Designing a minibinder against an N-acetyltransferase domain-containing protein from Pseudomonadota

Target sequence: MPGVYPQVHNLPMNLTFSPAAGSDAEALVAIRIAAMRDSLERIGRFDPQRARDRFLASFDPALCRLIEVDGVNAGFFVVRPQEDHWLLDHLYILPEHQGKGIGAAVLHQVFADADAQRMPVRVGALRGSDSNRFYTRHGFVQADEAEWDIYYVRAPGAATV

Starting binder: SREELARKMADLVEWYRASGGRVPPEEMAEAIFEAFRGVDKEDVYRLLRAQRLTERERKFLNAAIFDAFLDSGGGSAAAVA

Here is the predicted structure of the unmutated complex.
Amino acid sequence: MPGVYPQVHNLPMNLTFSPAAGSDAEALVAIRIAAMRDSLERIGRFDPQRARDRFLASFDPALCRLIEVDGVNAGFFVVRPQEDHWLLDHLYILPEHQGKGIGAAVLHQVFADADAQRMPVRVGALRGSDSNRFYTRHGFVQADEAEWDIYYVRAPGAATV
Amino acid sequence: SREELARKMADLVEWYRASGGRVPPEEMAEAIFEAFRGVDKEDVYRLLRAQRLTERERKFLNAAIFDAFLDSGGGSAAAVA
């Protein structure tokens, strides 16, 4: 009988979230470029040199967490505290590590931390990307939009499905 | 401050207008990135919406904001879970 799914930390892999260091900057740029390539190419906005320069200009390793699967870097995420919310600024999973519940595990951790501080979480997603369904499945509700982005908010304590 | 950010946006709009709409998209994106370093992309869009703009100006400046923040701390997350 199925019926009880394991908690996030019981995934069939060793999944850890650890602080980034300044020396990780170039590796994280490469992850971001790889994760976004197809989506940005589809809208004619793929520019890896600009991506590198902009990421490096704003990189703050203290806010960045490496996602490691069995000791191998599979992605990263960034949460930026703001005055009245936390911004989930980046969440990127390398293509070969997608579809394995890793993104859901990241959100579970972020929501636990945000709920402890009674903070809503905000995130943006590129229009037409699979990220929109991912976020709405996890308790995010559309709060605003722009020409190429939809913006979501998750209220503290909101249920996930 | 909010007043300072609104002023920065107004200055960028005036620059675009003074040029006769001839600012290259890449230059506007760079100017936006530098002016709003560390500001959420969502808030930068909100600052633009508060300006009185023609449809042509709004379209151009929205695209410039998008390009400015593709890969910075004010950008969209691409979650491919």

Every structure and binding outcome here is computed rather than measured.

1. In the starting binder, D40 touches target Q82 and hydrogen-bonds to H85, while F66 nestles among target I43, R45, L126, W148 and D149. Is there any binding penalty from D40->E with F66->S? None is predicted, and no bonus either, so the starting design stays. E40 keeps both partners and adds target L87, while S66 retains only W148. Binder L70 now meets target L40 and R45, which may help offset the missing ring.

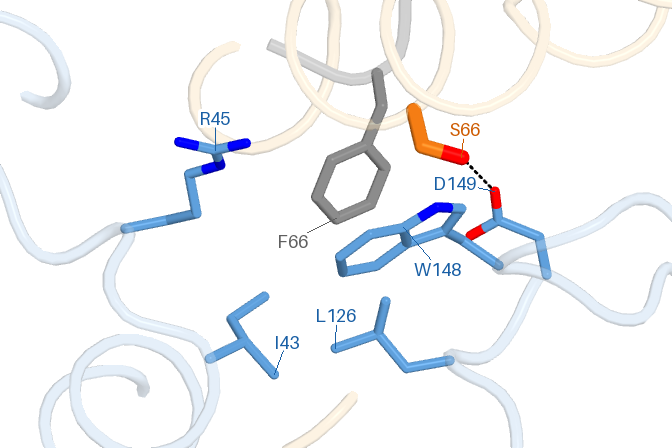
F66->S with target I43, R45, L126, W148 and D149, showing the old side chain in gray, the new one in orange and target residues in blue. Only one of the repeated predictions is pictured each time, with dashes for its possible hydrogen bonds; the description keeps to bonds found in a majority of the models.

2. The next mutant pairs F66->V, at that same site, with S72->D, at a loop serine that grazes target D89 and H90. Assuming it were built, would it beat the best design so far? Probably not; it is predicted to fall short, and is dropped. V66 touches only target W148, D72 hydrogen-bonds to target S58, and binder L70 and D71 lose contacts with target R32. Since serine at 66 was tolerated, losing the ring seems an incomplete explanation.

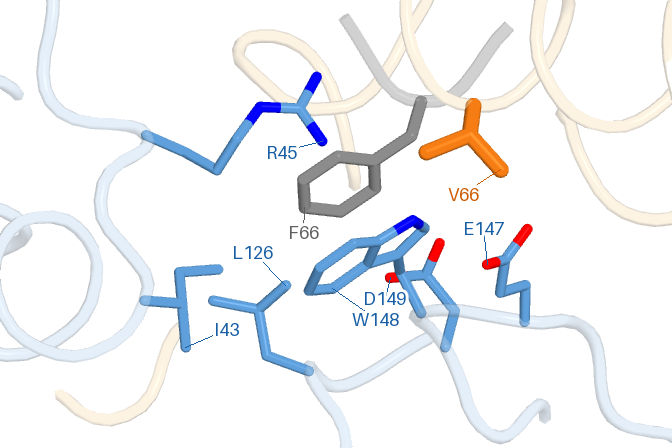
F66->V with target I43, R45, L126, W148 and D149.

3. Binder N62 brushes target E147 and W148, and A77 rests against target H90. Where does a mutant with N62->Y and A77->R land relative to the best design so far? Above it in predicted binding, so both substitutions carry forward. Y62 still only skims target W148, R77 lies against target M36, and binder G38 and D40 gain backbone hydrogen bonds to target Q82. The benefit may be an indirect shift in fit, and neither substitution can be credited alone.

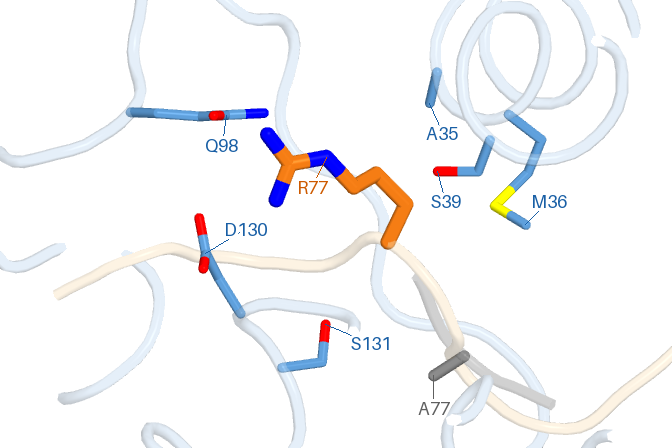
A77->R, with the old binder laid onto the new pose, near target A35, M36 and S39.

4. Binder F33 lies against target R54 and A57, and D71 touches target A51 and forms a salt bridge with R32. What do F33->Y and D71->Y do to binding strength? Predicted strength drops sharply, and the mutant is discarded. Y33 keeps only target R54. Y71 spreads across target L40, R45, D47, R50, A51 and R54, but the salt bridge goes, as do the new bonds to target Q82. A bulky ring wedged here may displace the binder, so more contacts need not mean a better fit.

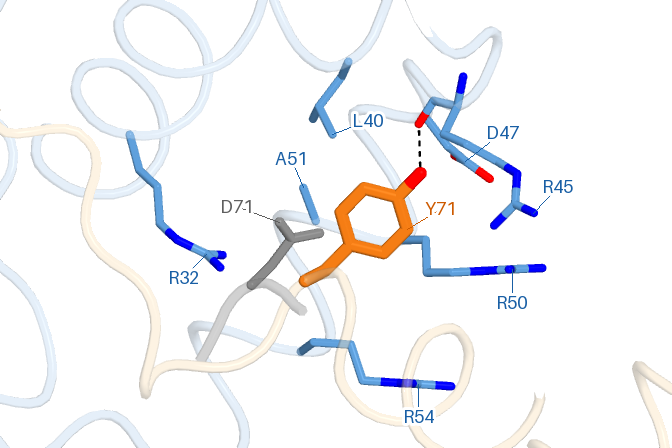
D71->Y with target R32, L40, R45, D47, R50, A51 and R54.

5. On binder helix 3, E42 touches target Y151 and pairs with R122, but sits near the like-charged D144. Binder Y45 leans on target A146 and Y151. Will E42->W with Y45->H let the binder engage the target more strongly? Yes, more strongly in the prediction, and this becomes the best design so far. W42 covers target R122, A143, D144, Y151 and V153 and hydrogen-bonds to D144, while H45 hydrogen-bonds to target Y151. Binder D43 now pairs with target R122. A broad, uncharged ring plausibly suits this strand surface of mixed charge, though the two substitutions arrive together.

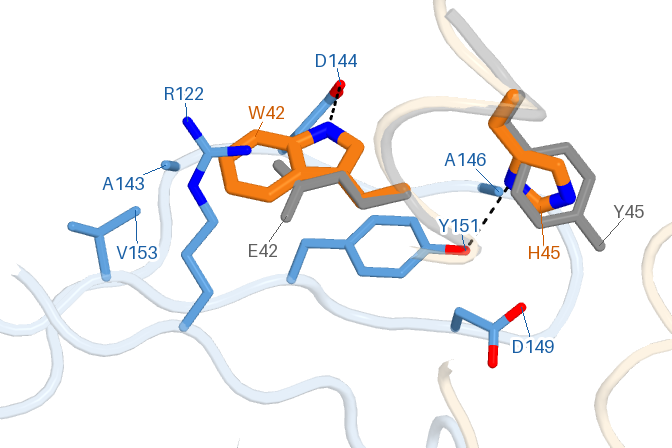
E42->W and Y45->H with target R122, A143, D144, A146, Y151 and V153.

6. In this design, binder R77 has no steady partner, and A81 only brushes target Q98 and G99. If the binder carried R77->A and A81->Q, would binding get stronger? No, it is expected to stay about the same, so neither is kept. A77 touches target L91 and makes a backbone hydrogen bond to S131, and Q81 bonds backbone to backbone with target G101. The tail seems able to trade contacts with little consequence.

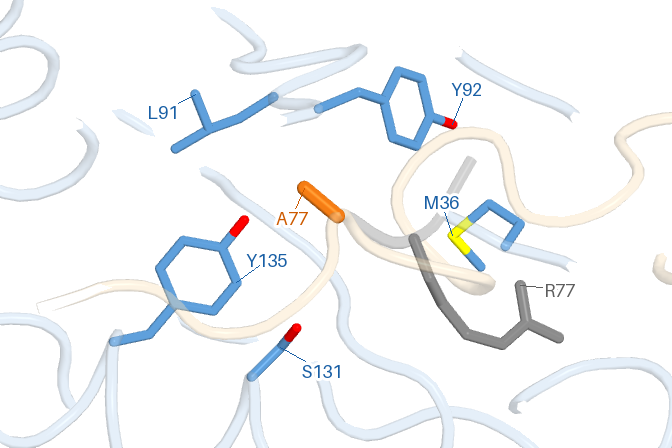
R77->A, with the old binder laid onto the new pose, near target L91, Y92 and S131.

7. Binder W42 spans the patch around target R122, D144 and Y151, while S72 grazes target R32 and H90. Is there any penalty from W42->R with S72->E? Yes, a penalty is predicted, and the pair is dropped. R42 forms a salt bridge with target D144 but sits beside the positive R122, mirroring the glutamate's conflict. E72 hydrogen-bonds to target S58 but approaches the negative D89. Either repulsion could contribute, as could the loss of the ring.

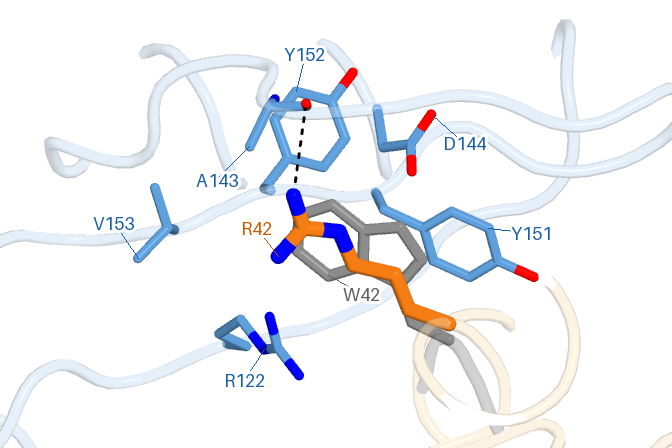
W42->R with target R122, A143, D144, Y151 and V153.

8. Binder K41 forms a salt bridge with target D149 and touches Y151, whereas R77 lacks a steady contact. Would a mutant with K41->S and R77->A beat the best design so far? Probably not; they are modelled as even, and nothing is carried forward. S41 merely skims target Y151, and A77 skims target S131. The lost bridge appears dispensable, or is perhaps offset by a new one between binder D71 and target R54.

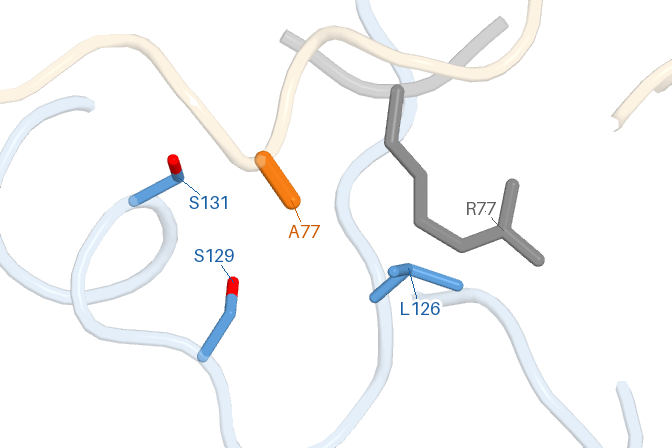
R77->A, with the old binder laid onto the new pose, near target L126, S129 and S131.

9. Binder E26 pairs with target R50, and binder D43 with target R122. Where does the mutant with E26->V and D43->R land? On par in predicted binding, leaving the best design so far in place. V26 has no steady partner, while R43 finds target D84, so a new salt bridge may partly compensate. Binder W42 also exchanges target A143 and V153 for H85, suggesting that its exact footprint can vary.

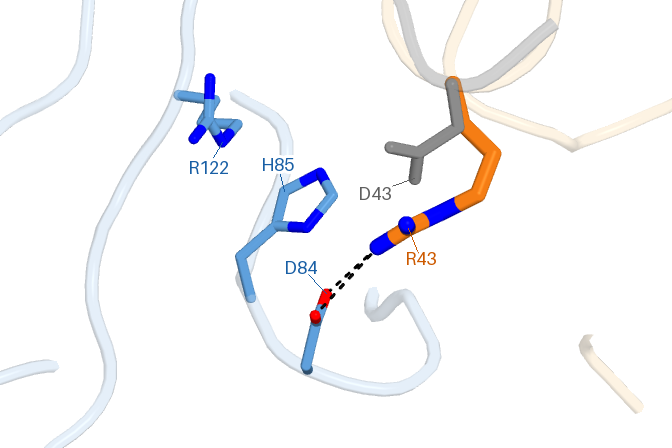
D43->R with target D84, H85 and R122.

10. Binder F33 still sits against target R54 and A57, and Y62 lightly touches target W148. What is the impact of F33->Y with Y62->M? Computed binding strength is essentially unaffected, and neither is adopted. Y33 touches target R54 and hydrogen-bonds to its backbone, while M62 brushes target A146 and W148. Tyrosine at 33 is tolerated here, which points to D71->Y as the likelier cause of mutant 4's large drop, although the backgrounds differ.

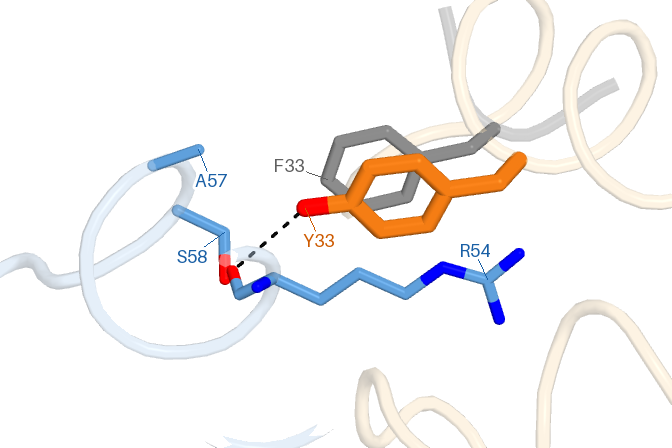
F33->Y with target R54, A57 and S58.

11. Binder H45 touches and hydrogen-bonds to target Y151, and R77 has no settled partner. Will H45->Y with R77->A let the binder engage more strongly? No, about as strongly by prediction, so the design is unchanged. Y45 loses the hydrogen bond but rests on target A146 and Y151, and A77 grazes target L91, Y92 and S131. Since restoring the tyrosine shows no clear cost, W42 is the likelier source of mutant 5's gain.

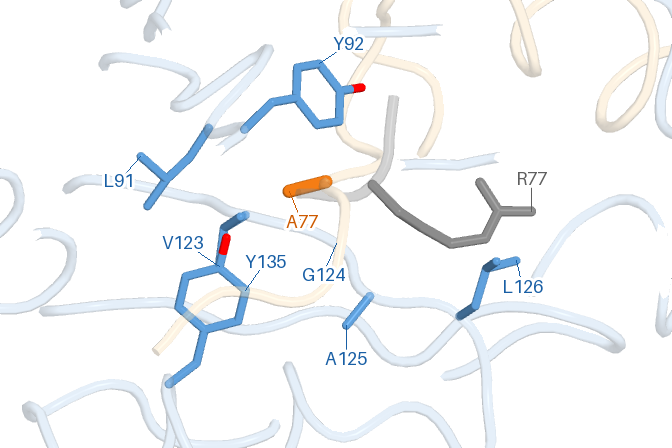
R77->A with target L91, Y92, L126 and Y135.

12. In the binder's tail, S72 skims target R32 and H90, and A78 touches target L91. If the binder carried S72->D and A78->Q, would binding get stronger? No, predicted binding stays about level, and both are set aside. D72 settles against target M36, L40 and L126 and hydrogen-bonds to S39 and Y92, while Q78 meets target Y92 and I93. Losses elsewhere, including binder D67's bridge to target R50, may cancel these gains. An acid at 72 is thus not always harmful, which leaves mutant 2's decline unresolved.

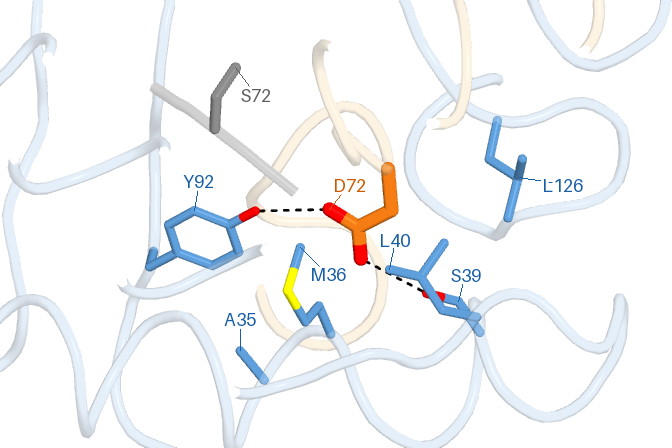
S72->D, with the old binder laid onto the new pose, near target M36, S39, L40, Y92 and L126.

13. Binder D71 now rests against target R54, while R77 holds nothing steadily. Does any penalty come from D71->H with R77->V? None is expected, nor any bonus, so neither is kept. H71 only grazes target R32 and Y92, and V77 touches target L91. Position 71 apparently needs no negative charge, and histidine may be tolerated because it does not wedge in as tyrosine did.

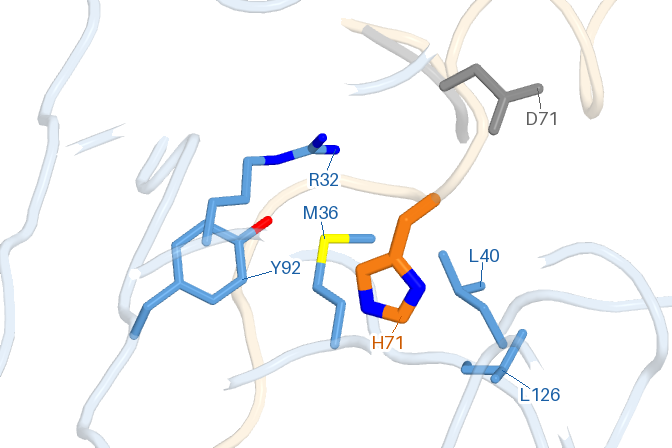
D71->H, with the old binder laid onto the new pose, near target R32 and Y92.

14. Binder F33 contacts target R54 and A57, and binder R37 hydrogen-bonds to the backbone of that same A57. Would a mutant with F33->H and R37->T beat the best design so far? Probably not; the prediction has them even, and the design stands. H33 keeps target R54, and T37 touches target S58. A ring against R54 may be enough here, with the A57 contacts optional.

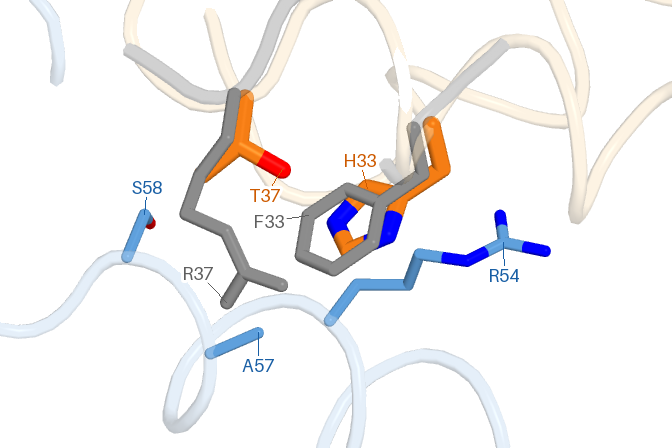
F33->H and R37->T with target R54, A57 and S58.

15. Binder G73 brushes target D89 and H90, and R77 has no lasting contact. Where does G73->A with R77->A land? On par, as modelled, so neither carries forward. A73 brushes the same two residues, and A77 makes only glancing contacts, including target A35 and Y92. These loop positions seem too loosely engaged for such changes to matter.

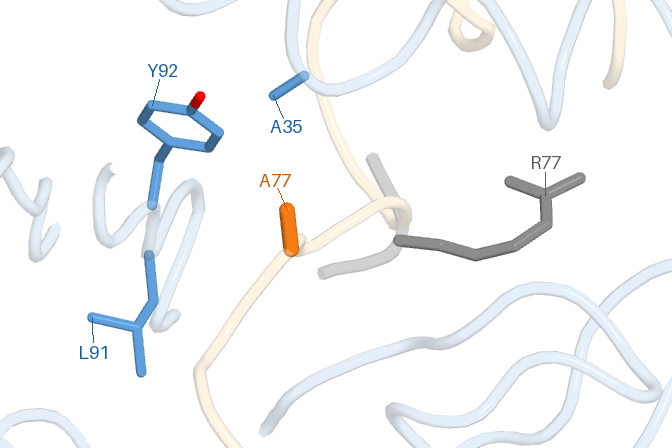
R77->A, with the old binder laid onto the new pose, near target A35, L91 and Y92.

16. Binder E26 forms a salt bridge with target R50, and D71 touches target R54. What do E26->D and D71->E do to binding strength? It is predicted to be about unchanged, and neither is adopted. D26 keeps its bridge, while E71 touches target A51 and pairs with R54. The extra bridge may add little because binder E30 already pairs with that arginine.

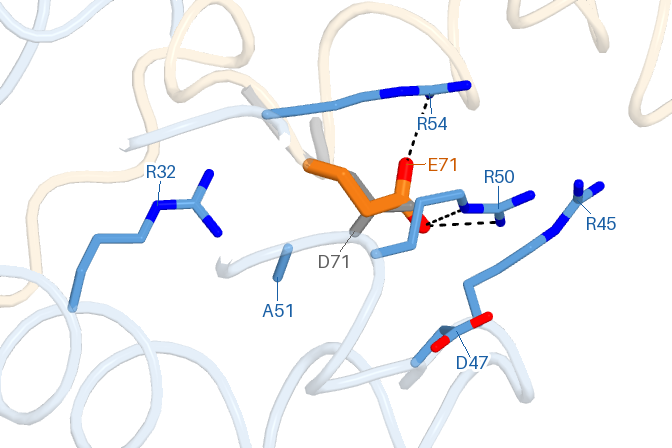
D71->E with target R32, R50, A51 and R54.

The best design overall is mutant 5, carrying E42->W, Y45->H, N62->Y and A77->R. Its interface is confidently modelled, and its predicted binding is far better than that of the starting binder.

Final sequence: SREELARKMADLVEWYRASGGRVPPEEMAEAIFEAFRGVDKWDVHRLLRAQRLTERERKFLYAAIFDAFLDSGGGSRAAVA

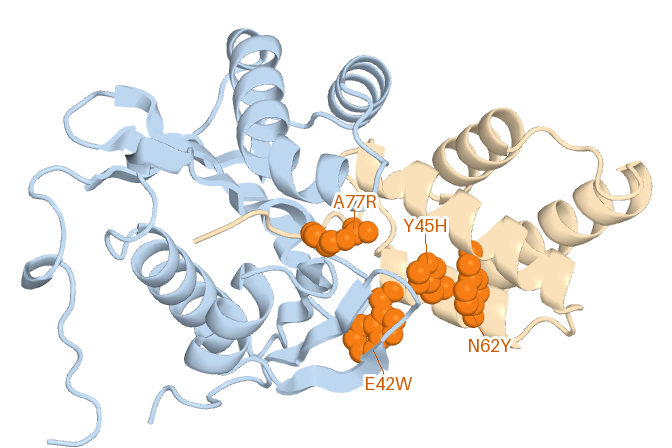
The whole final complex, with the target in pale blue, the binder in pale orange and side chains that differ from the start as orange spheres.

What does this target want from a binder? The predictions favor a broad, uncharged aromatic at binder position 42, over target R122, D144 and Y151, with histidine or tyrosine beside it at 45. The favored design also sets acids at binder 26, 30 and 67 against target R45, R50 and R54, a ring at 33 against target R54, and an acid at 40 beside target Q82 and H85. Binder F66 fills the site around target L126 and W148, although serine was tolerated there in one pairing.

Binder positions 26, 37, 41, 43, 62 and much of the tail appear permissive, and extra salt bridges or tail contacts bring no dependable predicted gain. The predictions argue against a charge at binder 42, where either sign meets a like-charged neighbor, and against combining V66 with D72. They most strongly disfavor the mutant with tyrosine at 71, a position where aspartate, glutamate and histidine all appear acceptable.